# Mutating a minibinder against a CheC-like protein

The starting design is a helical minibinder of 79 residues, modelled against the inhibitor of MCP methylation CheC-like protein from Planctomycetia.

Target sequence, possibly one domain of the protein: MISTEDILTITENVFTTMIDSPVELDNDESDLAAHAPITGCVQIAGEWSGAVLVQTTGDFATQAASKMLMLDQAEVCIEDRQDTMAEIANMIGGNIKSLVPGPSTLSLPTVTTGEDFDIRIFGTTVENSVAMTANGQQLKVIVCRGCE

Starting design: SISPERALPILRLLALAKDDPARQRRYASVFPELFTDEIVEAVRSTPRDTLDRILYGVPDDEPTLEQIQRAIRAILAAR

The two are predicted to dock like this:
């Protein structure tokens, strides 16, 4: 339903707008996402229900916040990184929402920082998970579908 | 001039920082001519579900300044 190509195209468009960075599939499926400290999540509620998660490294979040907020990287605080990841999840999730059937709403995002724990939204299953790189940094976009 | 593609993310960041006035002011300073103190206060006083409805009515791809200004006026009206 939500294809790898859709996710890649959406992610590339968002990252071109924000940091002028190409995005490529990461066919190595690096395990660095299991250690990714920053995850943004939005929920889609409606005829189609689910969640979109965007996971990446602290270094990417710092780079993105620097560009979005017009700050030197040394001036980026942890809240800036979290807010930037939240907005990236908003933009990617909003574009994915436009692909799902029926009326729906998009939640404001949440951001989780932490180590080695399974980030799953209760009551959903993973529909697709796409590992990518942007500006030399690992990222993953995960689309979850509500199970009922 | 103000790039709508860059301004829309900042408007959404103002909503995310709704409970943190210092961060809101810092974020608003990226486009101070668009995100005045009145608008920052209006975001702070508008319920989250109303902000959600307004902000997700603006397209993520190729937004226009008119659409962003309309969203701002809706927030001011809804506060």
């Amino acid at each position: 339903m939500i294809s790898t190509e859709d996710i890649l195209t959406i992610t590339e468009n968002v990252f071109t707008t924000m940091i002028d960075s190409p995005v490529e599939l990461d066919n190595d499926e690096s395990d660095l996402a299991a250690h990714a400290p920053i995850t943004g999540c939005v929920q889609i509620a409606g005829e189609w229900s689910g969640a979109v998660l965007v996971q990446t490294t602290g270094d990417f979040a710092t780079q993105a916040a620097s560009k979005m907020l017009m700050l030197d990287q040394a001036e980026v605080c942890i809240e800036d990184r979290q807010d930037t990841m939240a907005e990236i999840a908003n933009m990617i999730g909003g574009n994915i929402k436009s692909l799902v059937p029926g009326p729906s709403t998009l939640s404001l995002p949440t951001v989780t920082t932490g180590e080695d724990f399974d980030i799953r939204i209760f009551g959903t299953t993973v529909e697709n998970s796409v590992a990518m790189t942007a500006n030399g940094q690992q990222l993953k976009v995960i689309v979850c579908r509500g199970c009922e | 001039s103000i790039s709508p593609e860059r301004a829309l993310p900042i408007l959404r960041l103002l909503a995310l920082a709704k409970d943190d006035p210092a961060r809101q002011r810092r974020y608003a300073s990226v486009f101070p001519e668009l995100f005045t103190d009145e608008i920052v206060e209006a975001v702070r006083s508008t319920p989250r579900d109303t902000l959600d409805r307004i902000l997700y009515g603006v397209p993520d791809d190729e937004p226009t300044l008119e659409q962003i200004q309309r969203a701002i006026r809706a927030i001011l009206a809804a506060r």

The binder's helices 1 and 2 bring Arg12, Arg23, Arg26 and Tyr27 against an acidic stretch of the target: Glu79, Asp80, Asp83 and Glu87. Alongside, binder Ile10, Leu13 and Val30 cover the target's hydrophobic Met68, Leu69 and Met70. From helix 4, binder Tyr56 reaches target Asn90 and Leu108.

All structures and binding effects described here are computed predictions, not laboratory measurements. Each round is compared with the working design, the best so far. Residues belong to the binder unless marked as the target's.

## Round 1: Ile10→Phe/Arg23→Lys/Arg48→Ser

Ile10 rests against target Met68, Arg23 contacts target Glu79 and forms a salt bridge with target Asp83, and Arg48 has no steady partner. The variant scores far below the starting design and has no reliable predicted placement. Crowding by phenylalanine or lysine's shorter reach could contribute, but the mutations are not separated.

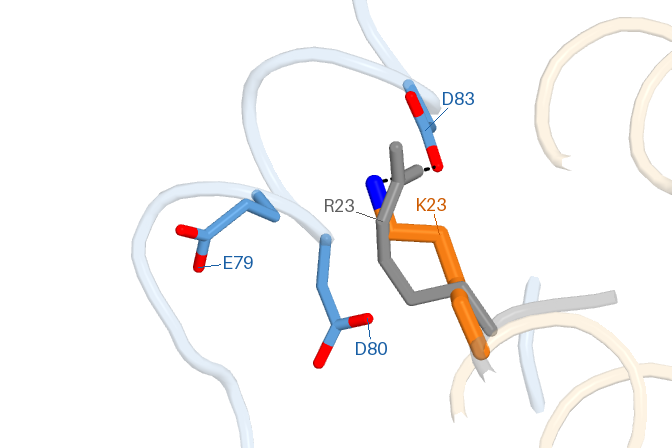
Arg23→Lys beside target Glu79, Asp80 and Asp83, with the old side chain gray, the new one orange and target residues blue. These views use one predicted model apiece and draw its polar contacts as dashes; the description keeps to bonds found in a majority of the models.

## Round 2: Tyr27→Asp

Tyr27 lies against target Leu69 and hydrogen-bonds to target Asp80 and Asp83. The mutation is predicted to be tolerated, but is not kept. Aspartate still meets target Leu69 while bringing a like charge near target Asp80. New contacts may compensate, including an Arg23 salt bridge to that same carboxylate.

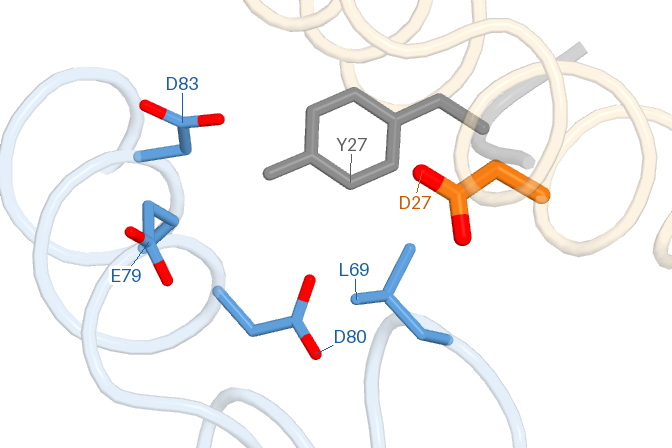
Tyr27→Asp beside target Leu69, Asp80 and Asp83.

## Round 3: Asp60→Ser

Asp60, in a loop, only grazes target Asn90, Met91, Gly94 and Asn95. The variant scores about level with the working design, which stays. Serine brushes target Asn90 and Asn95, suggesting that little depends on this side chain here.

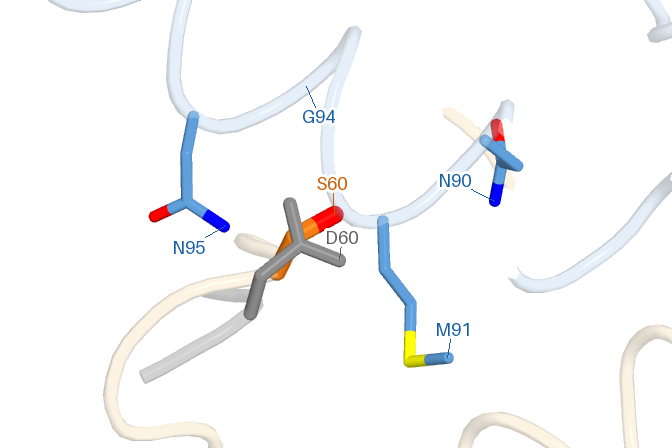
Asp60→Ser near target Asn90, Met91, Gly94 and Asn95.

## Round 4: Glu5→Leu/Tyr27→Phe/Asp60→Glu

Glu5 in helix 1 touches target Thr17, Tyr27 hydrogen-bonds to target Asp80 and Asp83, and Asp60 skims the surface around target Asn90. The modelled interaction gets weaker. All three keep similar neighbours, but phenylalanine lacks the hydroxyl for those hydrogen bonds, and Asp52 leaves target Leu108. Since round 2 loses the same bonds harmlessly, they are at most a partial explanation.

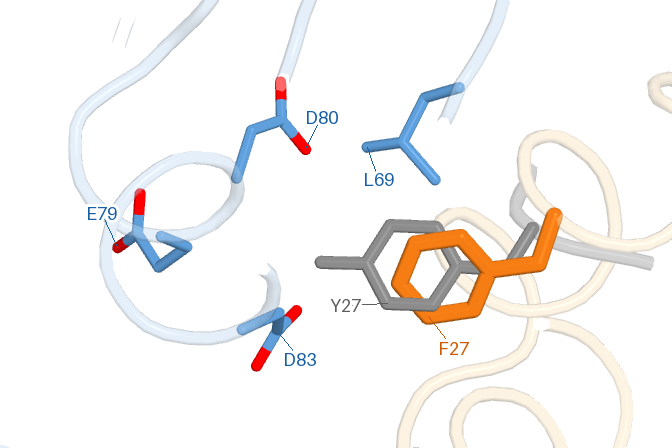
Tyr27→Phe beside target Leu69, Asp80 and Asp83.

## Round 5: Glu5→Gln

This mutation removes the charge from Glu5, which sits against target Thr17. The modelled interaction is essentially unchanged, and glutamate stays. Glutamine makes the same contact, so the charge appears unnecessary.

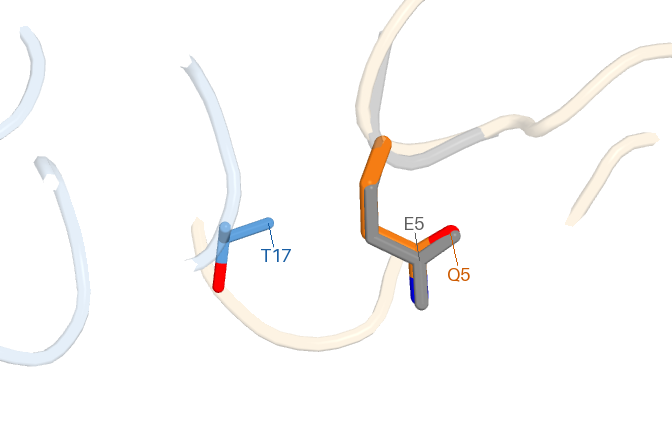
Glu5→Gln next to target Thr17.

## Round 6: Arg12→Leu

Arg12 in helix 1 lies along target Glu87 and forms a salt bridge with it. Leucine is predicted to be damaging, and the binder's position becomes uncertain. A likely reason is that a hydrocarbon side chain cannot pair with the carboxylate.

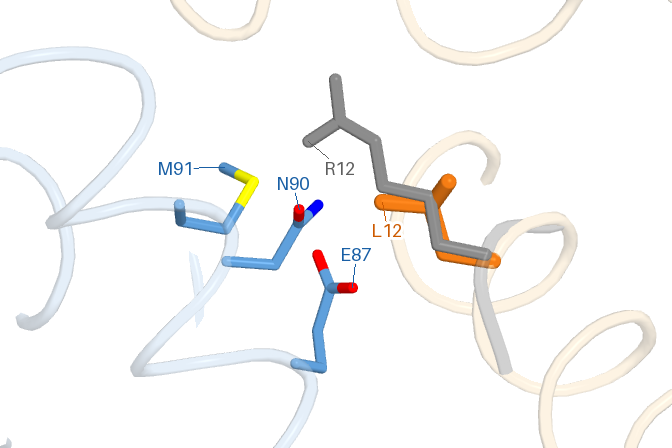
Arg12→Leu near target Glu87, Asn90 and Met91.

## Round 7: Arg6→Pro/Arg23→Gln/Tyr27→Thr

Arg6 lightly touches target Thr17, Met18 and Lys67, while Arg23 and Tyr27 engage the acidic stretch. The combination is predicted to be severely damaging, leaving no dependable arrangement of the complex. Proline may distort helix 1 and glutamine cannot form a salt bridge, though no single cause is isolated.

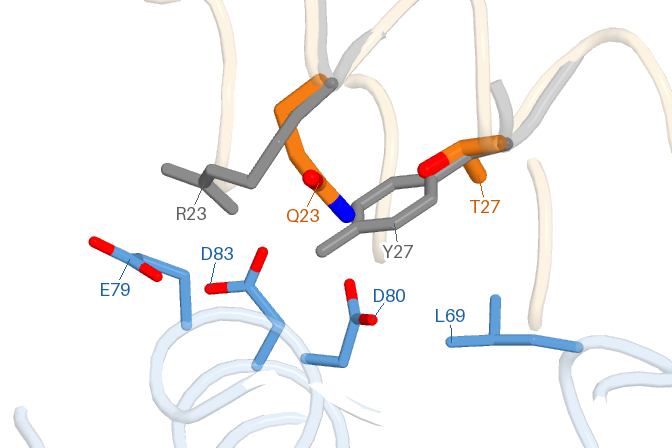
Arg23→Gln/Tyr27→Thr laid onto the earlier design's pose, with target Leu69, Glu79, Asp80 and Asp83.

## Round 8: Ile10→Leu

Ile10 in helix 1 contacts target Met68, and leucine moves its branch point one carbon outward. The variant scores far above the working design and replaces it.

Leu10 itself only grazes target Met68 and Leu69. Elsewhere, Arg6 meets target Met18, Leu16 meets target Asp83, and Arg23 hydrogen-bonds to the backbone of target Glu79, while Glu5 releases target Thr17 and Tyr27 releases target Asp83. The benefit may be indirect: leucine suits helices well, and its shape could let the interface settle differently.

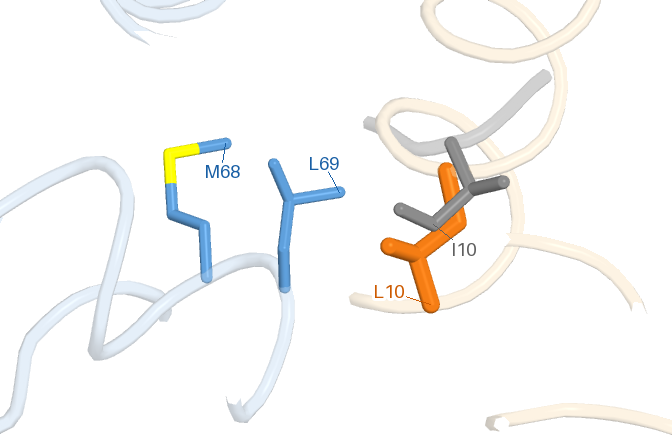
Ile10→Leu beside target Met68 and Leu69.

## Round 9: Tyr56→Leu

Tyr56 in helix 4 now lies across target Asn90, Leu108 and Pro109. With leucine, the modelled interaction gets much weaker. The new residue makes no steady target contact, and Arg23 loses its bonds to target Glu79 and Asp80. Leucine probably cannot span the surface that the ring covers.

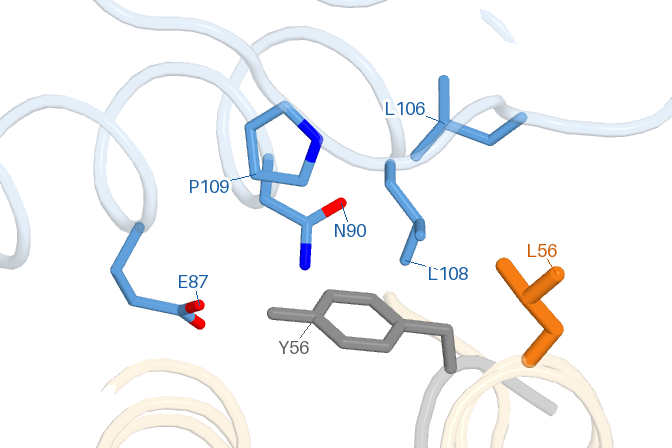
Tyr56→Leu near target Asn90, Leu108 and Pro109.

## Round 10: Arg26→Asn

Arg26 in helix 2 touches target Leu71 and forms a salt bridge with target Asp80. Asparagine is predicted to be advantageous and joins Leu10 in the working design. It loses the bridge and only brushes target Leu71, so the contacts do not explain the gain.

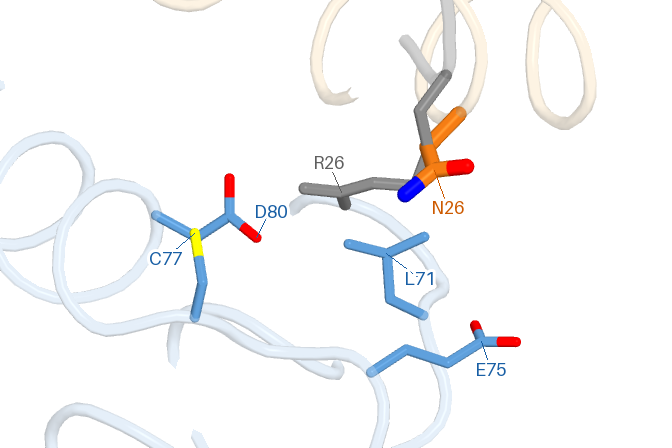
Arg26→Asn near target Leu71 and Asp80.

## Round 11: Leu16→Arg/Val30→Gly/Asp60→Ser

Leu16 in helix 1 touches target Asp83, and Val30 in helix 2 touches target Met70. Asp60 now hydrogen-bonds to target Asn90, contacts target Gly94 and sits near the like charge of target Glu87. The modelled interaction gets stronger, and all three mutations are carried forward.

Arg16 forms a salt bridge with target Asp83, Gly30 retains little contact, and Ser60 keeps the hydrogen bond without the repulsion. New hydrogen bonds link Arg12 to target Asn90 and Tyr56 to target Glu87. Better charge matching is a plausible reason, but no mutation can be credited alone.

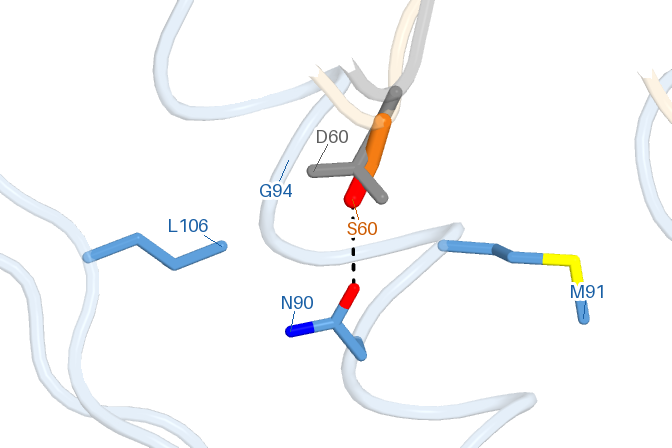
Asp60→Ser near target Asn90, Met91 and Gly94.

## Round 12: Gly30→Ala

Gly30 makes only marginal contact with target Met70. Alanine is predicted to be tolerated, without a gain, and is not adopted. Its methyl group just reaches target Leu69 and Met70, apparently too lightly to matter.

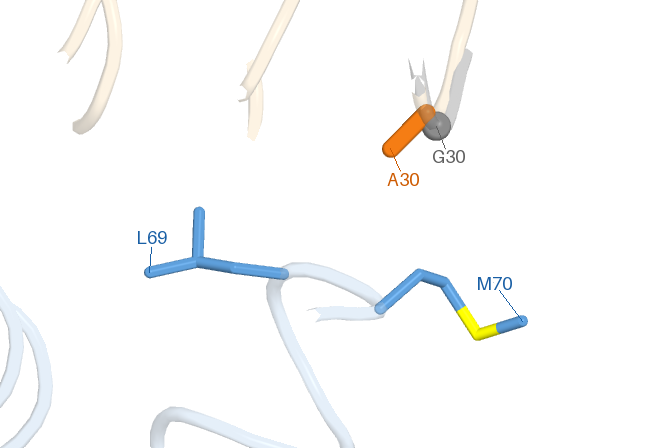
Gly30→Ala beside target Leu69 and Met70.

## Round 13: Asn26→Pro/Phe31→Lys/Tyr56→Gln

Asn26 now rests on target Leu71, and the loop residue Phe31 covers target Met68, Leu69 and Met70. Tyr56 spans target Glu87, Asn90, Leu108 and Pro109. The variant scores far below the working design and cannot be placed with confidence. A proline within a helix, a charge on a hydrophobic patch and the loss of tyrosine's ring could each contribute.

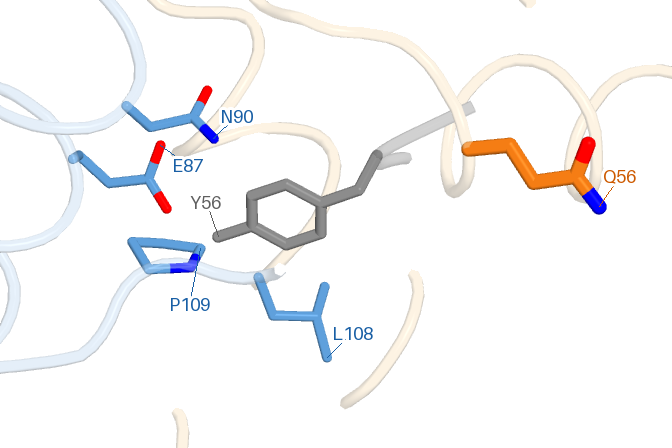
Tyr56→Gln laid onto the earlier design's pose, with target Glu87, Asn90, Leu108 and Pro109.

## Round 14: Phe31→Val

Here Phe31 alone changes, giving up its ring over target Met68, Leu69 and Met70. The variant scores about the same, so phenylalanine stays. Valine keeps the latter two contacts, while Leu10 gains target Leu69 and Tyr27 gains target Leu71. A smaller hydrophobic residue seems sufficient.

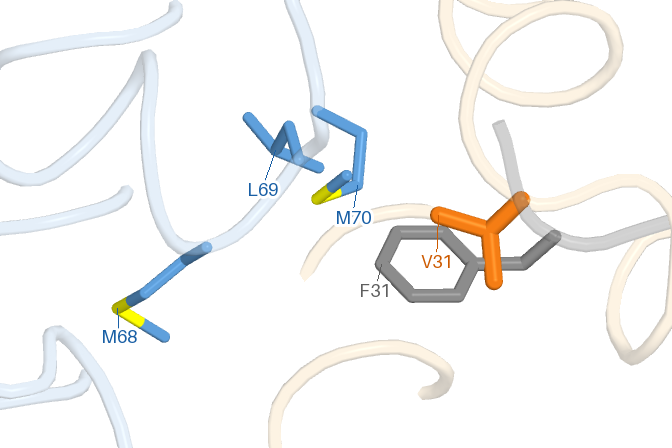
Phe31→Val beside target Met68, Leu69 and Met70.

## Round 15: Tyr56→Met

Tyr56 hydrogen-bonds to target Glu87 while lying against target Asn90, Leu108 and Pro109. Methionine is predicted to be damaging. It retains only target Leu108, and hydrogen bonds from Arg12 to target Asn90 and from Asp61 to target Ser98 disappear. Hydrophobicity alone appears insufficient.

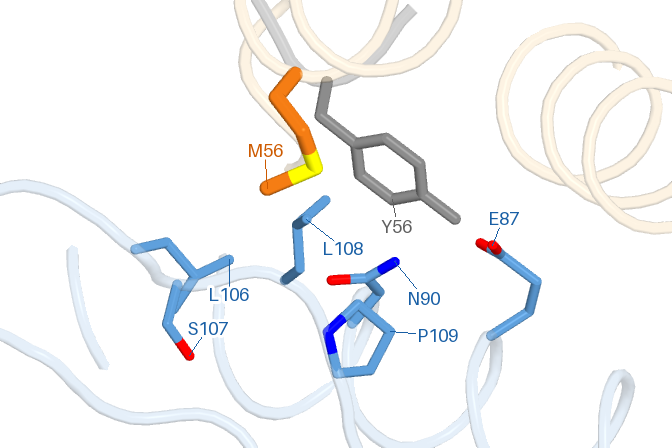
Tyr56→Met near target Glu87, Asn90, Leu108 and Pro109.

## Round 16: Arg23→Tyr

Arg23 in helix 2 forms salt bridges with target Asp80 and Asp83, touches target Cys77 and hydrogen-bonds to the backbone of target Glu79. The modelled interaction gets far weaker, and no trustworthy binding geometry emerges. A neutral, rigid ring presumably cannot replace a flexible, positive side chain among these acids.

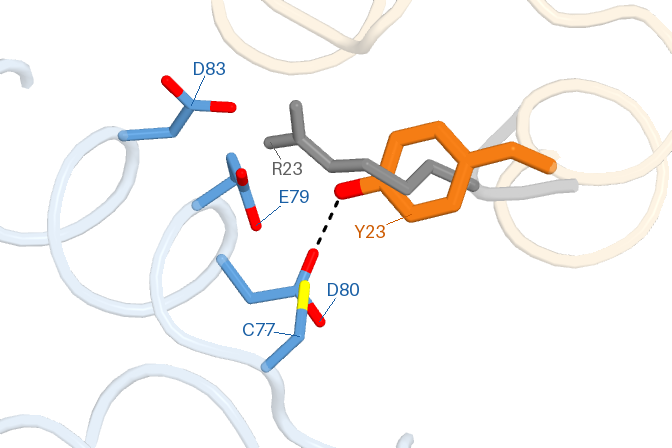
Arg23→Tyr beside target Cys77, Glu79, Asp80 and Asp83.

## Round 17: Tyr56→Glu

A carboxylate replaces the ring that stretches from target Glu87 and Asn90 to target Leu108 and Pro109. The variant scores far below the working design. Glutamate only grazes target Leu108, Asp52 loses that residue, and Arg12 and Ser60 lose their hydrogen bonds to target Asn90. Repulsion from target Glu87 may compound the lost packing.

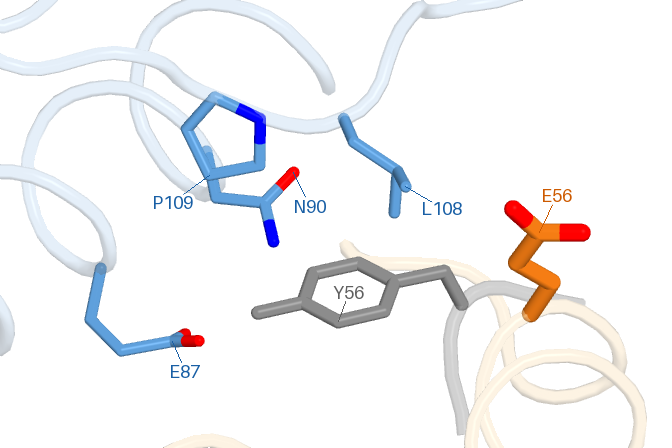
Tyr56→Glu near target Glu87, Asn90, Leu108 and Pro109.

## Round 18: Leu13→Phe/Asp52→Asn/Tyr56→Leu

Leu13 in helix 1 contacts target Leu69, Asp83 and Glu87. Asp52 and Tyr56 share target Leu108, and Tyr56 also hydrogen-bonds to target Glu87. Together, the mutations are predicted to be damaging. Phe13 adds target Met68 and Thr84, and Asn52 keeps its contact, but Leu56 holds only target Leu108. Round 9 makes the tyrosine's loss a likely cause, although the other effects remain unresolved.

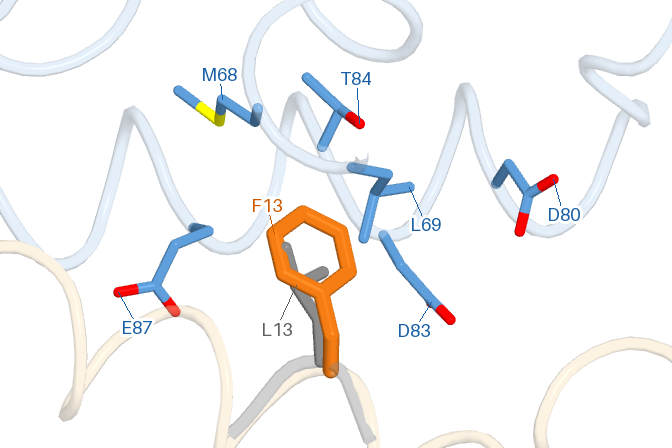
Leu13→Phe among target Met68, Leu69, Asp83, Thr84 and Glu87.

## The final design: Ile10→Leu/Leu16→Arg/Arg26→Asn/Val30→Gly/Asp60→Ser

The working design from round 11 is the best overall. It scores far above the start, with a confidently predicted interface.

Final sequence: SISPERALPLLRLLARAKDDPARQRNYASGFPELFTDEIVEAVRSTPRDTLDRILYGVPSDEPTLEQIQRAIRAILAAR

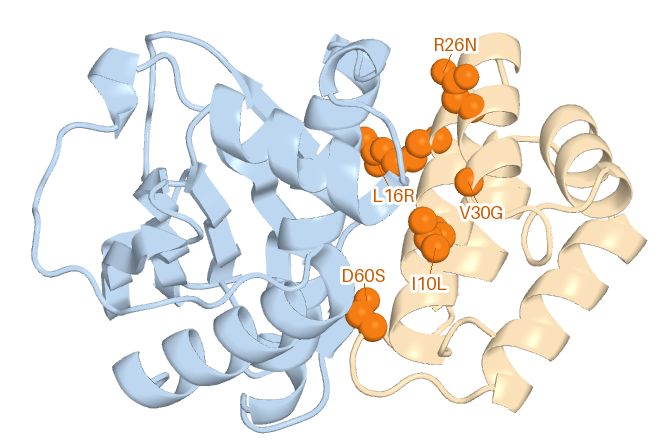
The final complex, with the target pale blue, the binder pale orange and side chains that differ from the start as orange spheres.

## What this target wants

The predictions favor arginines facing the target's acidic stretch: Arg23 at target Asp80 and Asp83, Arg12 at target Glu87, and Arg16, supported only in combination, at target Asp83. They also favor tyrosine at 56, whose ring covers target Leu108 and Pro109 while it hydrogen-bonds to target Glu87.

Around the target's hydrophobic patch, leucine is strongly preferred to isoleucine at 10, Leu13 supplies packing, and position 31 accepts phenylalanine or valine. Glycine or alanine suffices at 30, and neutral serine fits at 60. Not every salt bridge appears useful, since asparagine scores above arginine at 26.

The predictions argue against replacing Arg12 with leucine, Arg23 with tyrosine, or Tyr56 with a nonaromatic side chain. Prolines introduced into the contact helices are also suspect, though they appear only alongside other mutations.